Changing a minibinder against a Hyphomicrobiales DUF3572 protein

Our target is a DUF3572 domain-containing protein from Hyphomicrobiales.

Target sequence: MQKRPEMQKIAAADPQEVAIAILGWLANEPDMLGRFLALSGVAPIDLRAHMADPGFQAGLLDFVMQDEPSLMTFCEVSGFAPEAVAAAWNKLSGPGLASGEY

Starting minibinder: MTPDEKRIARLDRIILRAARFAERQGGPPPAEVIDALGIADAIVEYEARHSPSLGATADRVLDRAERVVDEYIEAVRRQ

Folding the sequences together gives this model.
Amino acid sequence: MQKRPEMQKIAAADPQEVAIAILGWLANEPDMLGRFLALSGVAPIDLRAHMADPGFQAGLLDFVMQDEPSLMTFCEVSGFAPEAVAAAWNKLSGPGLASGEY
Amino acid sequence: MTPDEKRIARLDRIILRAARFAERQGGPPPAEVIDALGIADAIVEYEARHSPSLGATADRVLDRAERVVDEYIEAVRRQ
């Protein structure tokens, strides 16, 4: 009996790798890329200096997590499961500051 | 050459091609070109320094940057 490999989603991933993959996906999404860069305050010429910054990486995750269609499209392109992206988001953005703080 | 060195060399060629063409046009490339090159530069550099598992992402942004530069050159030549 032969079983075809099913398309597997990546269920666990390094949060930094997820964040950088989001930026790579945004490269083909000019309107969303422009909005992200405006929100982040980072010009494209300065991206190299910010790539390893945890705040910048968290901002990429925040941006994708705010918009379910964008999250789903990113997951389709990247192969990450939505759960893995959400886990990366939780690790980089912390424990949900709105629940216990101003 | 390693895959990282090949990606860096490819990026350098794309940047140089866009820069030399823009110089002949007497002005900078359009913002779309500059943005695509900036993203490709950042991701290729990050992949090389931090995470080889981002190779496919780096290849995709290089492919995109090359297309954006090709379209820029073609659009100017058609005018």
């Amino acid at each position: 009996m032969q079983k075809r490999p099913e398309m597997q989603k990546i269920a666990a991933a390094d949060p930094q790798e997820v964040a950088i993959a989001i930026l790579g996906w945004l490269a083909n999404e000019p309107d969303m890329l422009g909005r992200f860069l405006a929100l982040s305050g980072v010009a494209p010429i300065d991206l190299r200096a910010h790539m390893a910054d945890p705040g910048f990486q968290a901002g990429l995750l925040d941006f994708v997590m705010q918009d379910e269609p964008s999250l789903m499209t990113f997951c389709e392109v990247s192969g990450f499961a939505p759960e893995a992206v959400a886990a990366a988001w939780n690790k980089l953005s912390g424990p949900g500051l709105a629940s216990g703080e101003y | 050459m390693t895959p990282d060195e090949k990606r860096i060399a490819r990026l350098d060629r794309i940047i140089l091609r866009a820069a030399r063409f823009a110089e002949r046009q007497g002005g900078p490339p359009p913002a779309e070109v500059i943005d695509a090159l900036g993203i490709a530069d950042a991701i290729v550099e990050y992949e090389a320094r931090h995470s080889p598992s981002l190779g496919a992402t780096a290849d995709r942004v290089l492919d995109r940057a090359e297309r954006v530069v090709d379209e820029y050159i073609e659009a100017v030549r058609r005018q």

Every structure and binding effect described here is computed rather than measured.

We begin with A42W and R64M, taking the starting design as our reference. Binder Ala42, on helix 2, rests against target Leu47, Arg48 and Met51, while Arg64, on helix 3, hydrogen-bonds to target Asn28 and the Ala27 backbone. The variant is predicted to bind much less strongly. Trp42 trades Leu47 for target Ile20, Met64 loses the hydrogen bonds, and binder Tyr46 leaves target Met51 and Ala52. Crowding and lost bonds could both contribute.

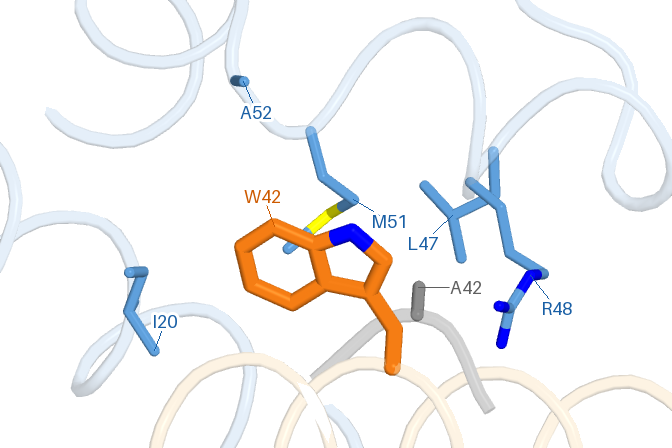
A42W beside target Ile20, Leu47, Arg48 and Met51, with the old side chain gray, the new one orange and target residues blue. Throughout, dashed lines are the polar contacts of just the one model drawn; the discussion ignores those that don't recur across predictions.

Next come I39Y and Y46L, on helix 2. Ile39 touches target Ala27, Leu33 and Leu47, and Tyr46 covers target Ile20, Met51 and Ala52. Assessed against the target, this variant shows a large loss in predicted affinity. Tyr39 exchanges Leu33 for target Leu23, and Leu46 misses Ala52. Either new shape may fit this hydrophobic surface poorly.

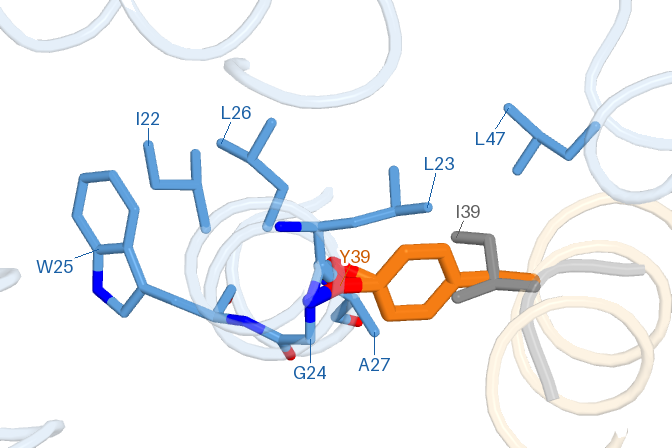
I39Y with nearby target residues, including Leu23, Ala27 and Leu47.

Now take A42I with I43L. Ala42 faces target Leu47, Arg48 and Met51, and its neighbor Ile43 meets target Ile20 and Leu23. Against the reference, the prediction is far worse. Ile42 adds Leu23, Leu43 swaps Leu23 for target Gly24, and binder Tyr46 again loses Met51 and Ala52. Bulk at 42 may disturb that tyrosine, though we cannot separate the changes.

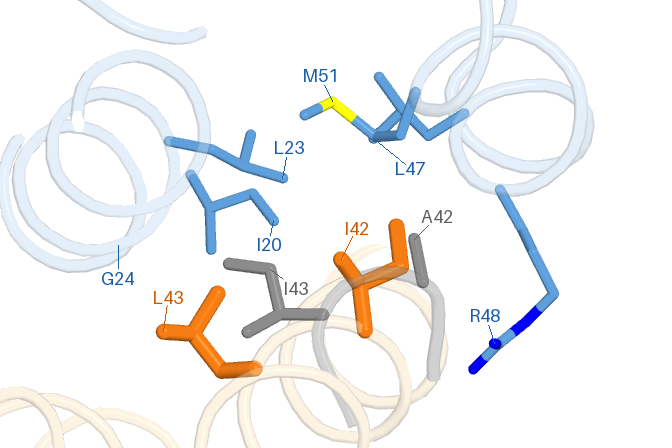
A42I and I43L among target Ile20, Leu23, Gly24, Leu47, Arg48 and Met51.

L11M changes a helix 1 leucine with no lasting target contact. The modelled grip is about as tight as before. Methionine also stays off the target, which probably explains the indifference.

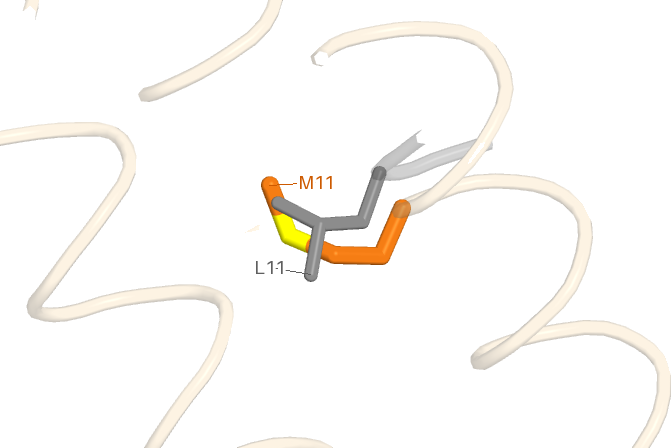
L11M, with no target residue close enough to draw.

A42Y and R64P return to the alanine against target Leu47, Arg48 and Met51 and the arginine bonded to target Ala27 and Asn28. This variant is expected to bind less strongly. Tyr42 reaches target Ile20 but leaves Leu47, and binder Tyr46 loses Met51. Pro64 only grazes the arginine's partners and may also distort helix 3, so either change could be responsible.

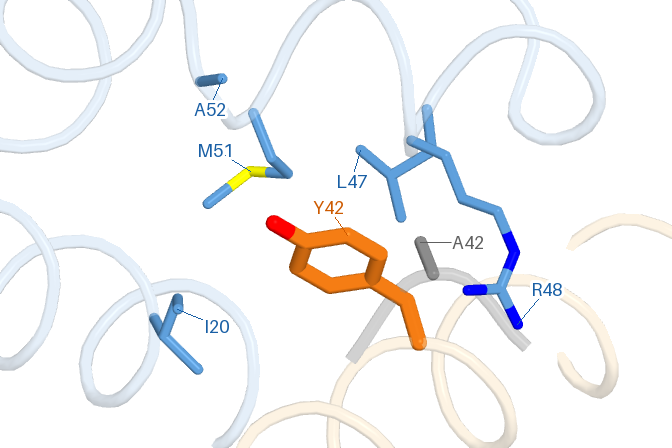
A42Y beside target Ile20, Leu47, Arg48, Met51 and Ala52.

Consider L54E with R64W. Leu54, in a binder loop, lies against target Glu17 and Ile20, while Arg64 holds target Ala27 and Asn28. The calculation gives a loss in affinity. Trp64 keeps those neighbors and a hydrogen bond to Asn28, but loses the backbone bond. Glu54 makes no stable contact, and binder Ser53 loses its hydrogen bond to Glu17. Repulsion between the glutamates is a plausible contributor.

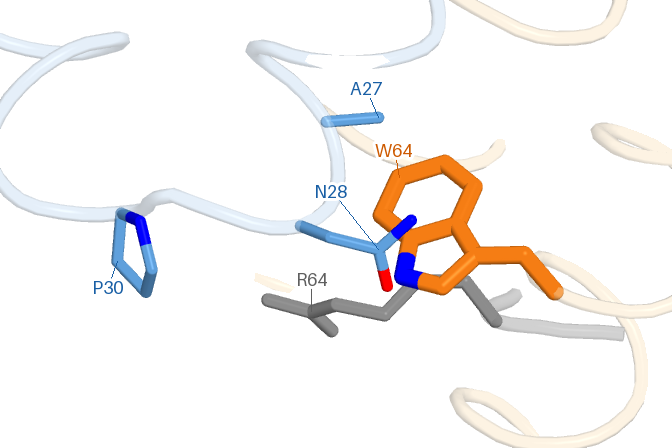
R64W near target Ala27, Asn28 and Pro30.

Y46V alone replaces the ring that spans target Ile20, Met51 and Ala52. Compared with the reference, it is predicted to do worse. Valine retains Ile20 and Met51 but misses Ala52, and binder Ala42 loses Met51. The shorter side chain apparently covers too little of this patch.

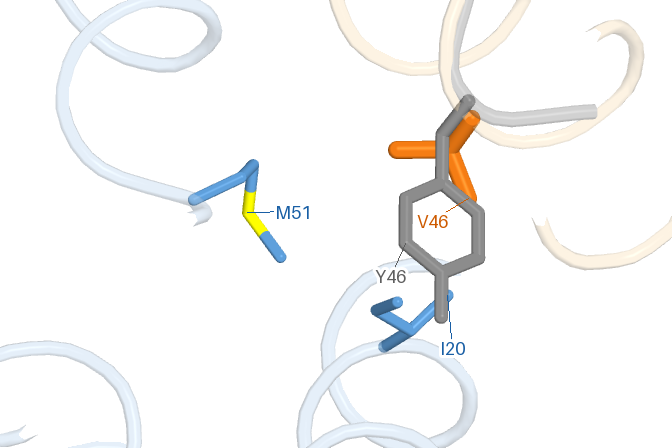
Y46V beside target Ile20 and Met51, with the old binder laid onto the new pose.

On helix 3, V61L changes a valine that sits against target Gly24. The predicted grip is much looser. Leu61 meets target Ala27 instead, and binder Leu54 loses target Glu17. Glycine lets a neighboring helix approach closely, and leucine may be too long for that space.

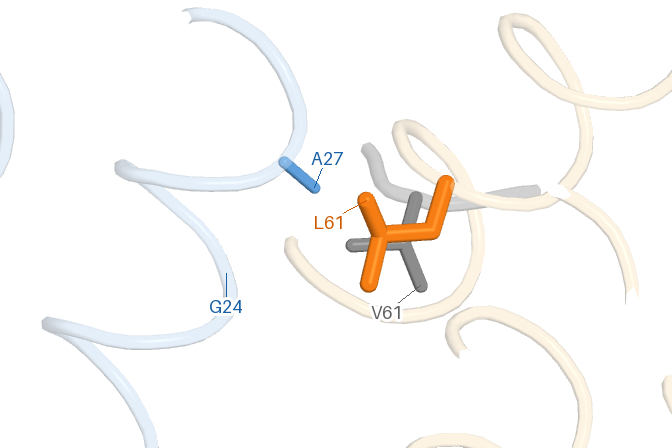
V61L beside target Gly24 and Ala27.

D35L and S53H come together. Asp35, on helix 2, touches target Pro44, and the loop's Ser53 hydrogen-bonds to target Glu17. We expect this variant to bind about as strongly as the reference. Leu35 adds target Leu33, His53 touches Glu17 without the hydrogen bond, and binder Ile39 loses target Leu47. These effects may cancel, or each may be small.

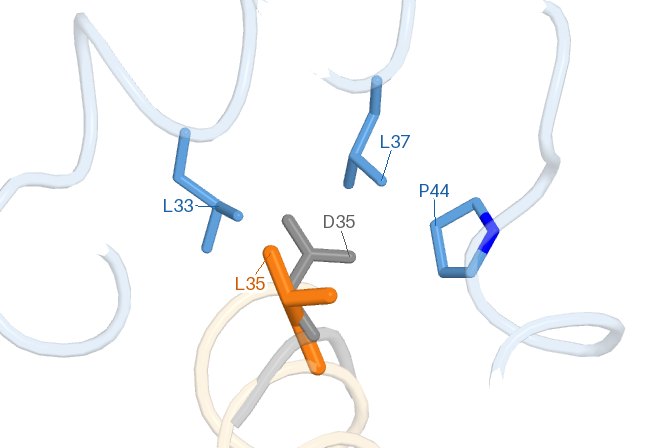
D35L near target Leu33, Leu37 and Pro44.

Then we have D41A with S53D. Asp41, on helix 2, forms a salt bridge with target Arg48, and Ser53 bonds to target Glu17. The computed result is a loss in affinity. Ala41 gives up the contact, although binder Glu45 now bridges to Arg48, and Asp53 puts negative charge beside Glu17. Both changes look electrostatically unfavorable.

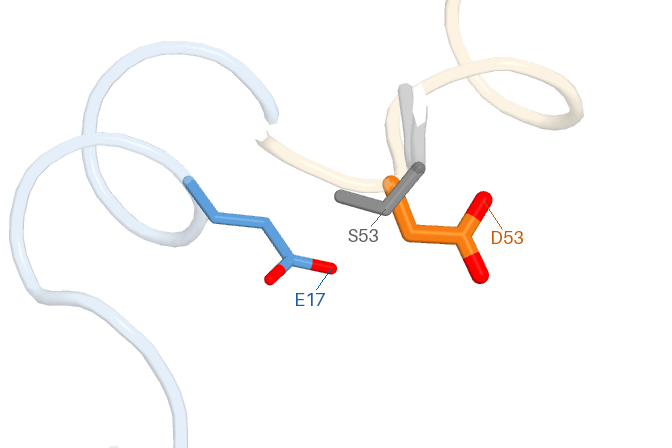
S53D beside target Glu17.

D35E lengthens the acidic side chain touching target Pro44. Set against the reference, it is predicted to do better. Glu35 keeps Pro44 and reaches target Leu33, while binder Ile39 shifts from target Leu47 to Leu23. No salt bridge appears, so the extra methylene probably helps through packing. We carry D35E forward in the new reference.

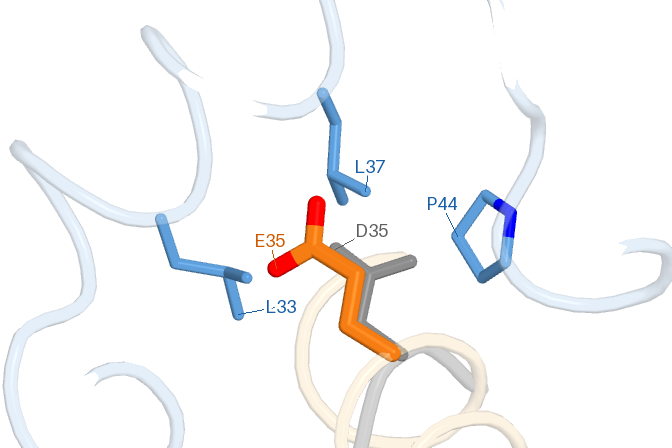
D35E near target Leu33, Leu37 and Pro44.

On that background come A42G and E45D, both on helix 2. Ala42 contacts target Leu47, Arg48 and Met51, and Glu45 leans on Arg48. The modelled grip is tighter than before. Gly42 only brushes Arg48 and Met51, while Asp45 forms a salt bridge with Arg48, although binder Arg49 now brings a like charge nearby. Less bulk may let the aspartate pair well, but neither change is tested alone. Both enter the reference.

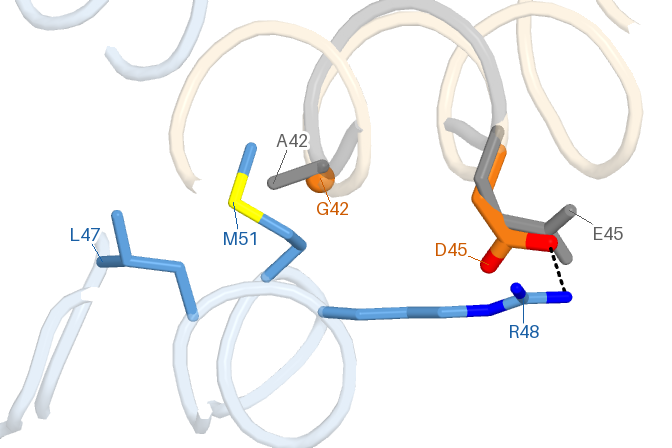
A42G and E45D beside target Leu47, Arg48 and Met51.

E35A trims the glutamate, which in this reference touches target Leu33, Leu37 and Pro44. The variant is predicted to bind about as strongly. Ala35 keeps only Pro44, and the contacts do not explain why that costs so little when D35E helped. Glu35 stays.

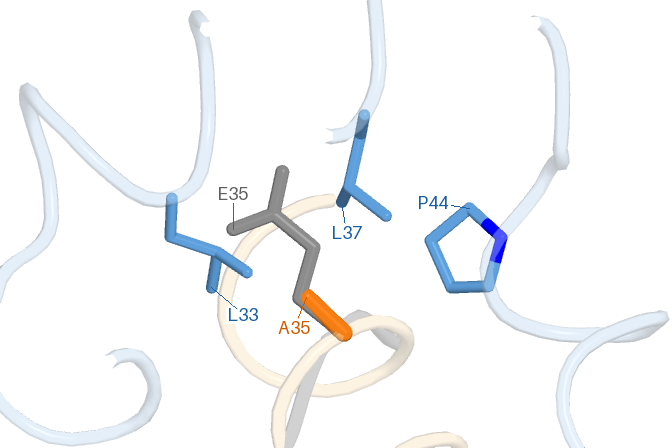
E35A near target Leu33, Leu37 and Pro44.

V61A shortens the valine facing target Gly24. Evaluated against the target, it shows a loss in predicted affinity. Ala61 has no persistent contact. Together with the leucine result, this suggests a narrow size window around valine.

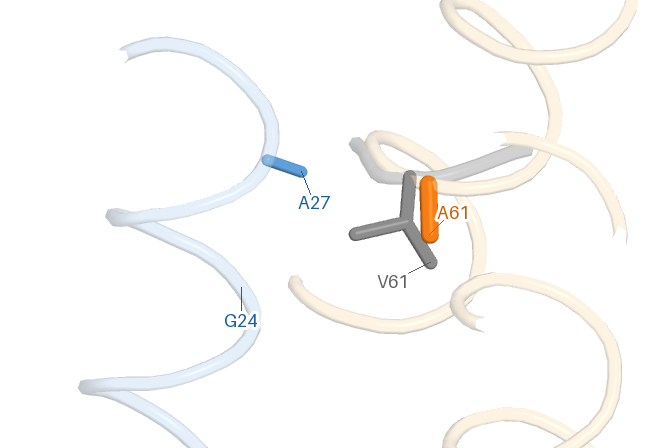
V61A beside target Gly24 and Ala27.

E32R reverses the charge of a helix 2 glutamate that has no regular target partner. The prediction is roughly equivalent to the reference. Arg32 finds no partner either, so the charge is probably too distant to matter.

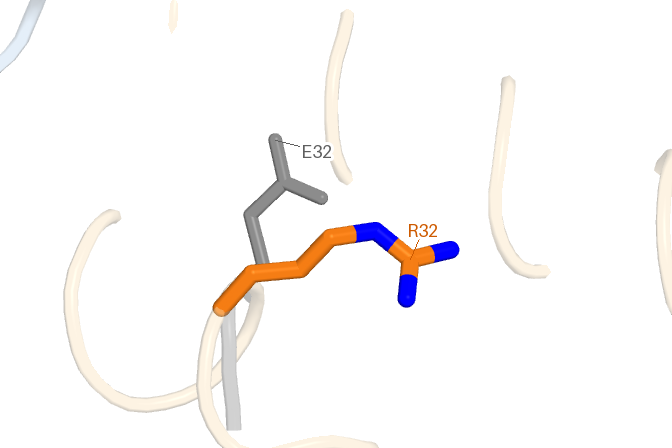
E32R, with no target residue close enough to draw.

I39L changes the isoleucine now resting on target Leu23, Ala27 and Leu33. The computed grip is looser than before. Yet Leu39 keeps those partners and adds target Leu47, and binder Leu54 gains target Ala21. The contacts do not explain the loss, though isoleucine's branching may simply fit better.

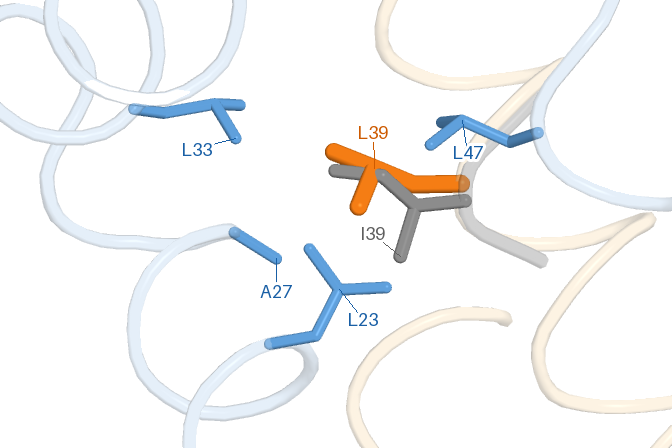
I39L among target Leu23, Ala27, Leu33 and Leu47.

The best design overall carries D35E, A42G and E45D. It is predicted to do far better than the start, and its interface is modelled with confidence.

Final sequence: MTPDEKRIARLDRIILRAARFAERQGGPPPAEVIEALGIADGIVDYEARHSPSLGATADRVLDRAERVVDEYIEAVRRQ

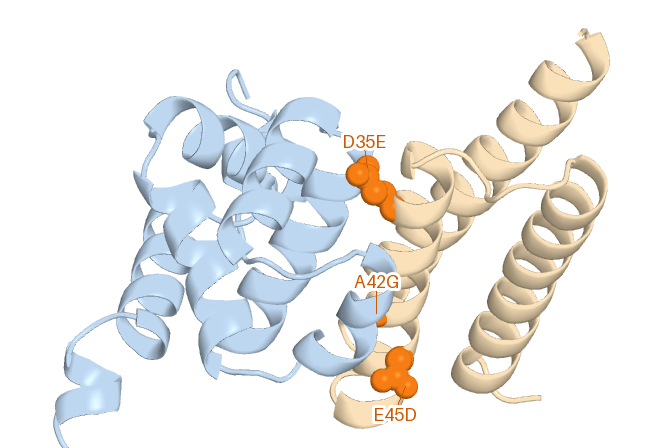
The whole final complex, with the target pale blue, the binder pale orange and side chains that differ from the start as orange spheres.

So what does this target want? The predictions favor a hydrophobic face on binder helix 2, with Ile39 against target Leu23, Ala27 and Leu33, and Ile43 against target Ile20 and Leu23. They favor the large ring of Tyr46, which covers target Ile20, Met51 and Ala52 and, in the final model, hydrogen-bonds to target Gln57. On helix 3, they favor valine at 61, opposite target Gly24. Single changes support the choices at 39, 46 and 61.

The remaining preferences rest mostly on paired changes, so they are less certain. The favored binder has a tiny residue at 42, with Asp41 and Asp45 pairing with target Arg48. Its loop offers Ser53 as a hydrogen-bond partner for target Glu17 and Leu54 as cover for target Ile20, while Arg64 bonds to target Ala27 and Asn28. At binder position 35, glutamate beats aspartate, though alanine does about as well in the final background.

The predictions argue against bulk at binder position 42, negative charge near target Glu17, and giving up the hydrogen bonds of Arg64. They also counsel care with conservative hydrophobic swaps, since even leucine in place of Ile39 or Val61 weakens predicted binding.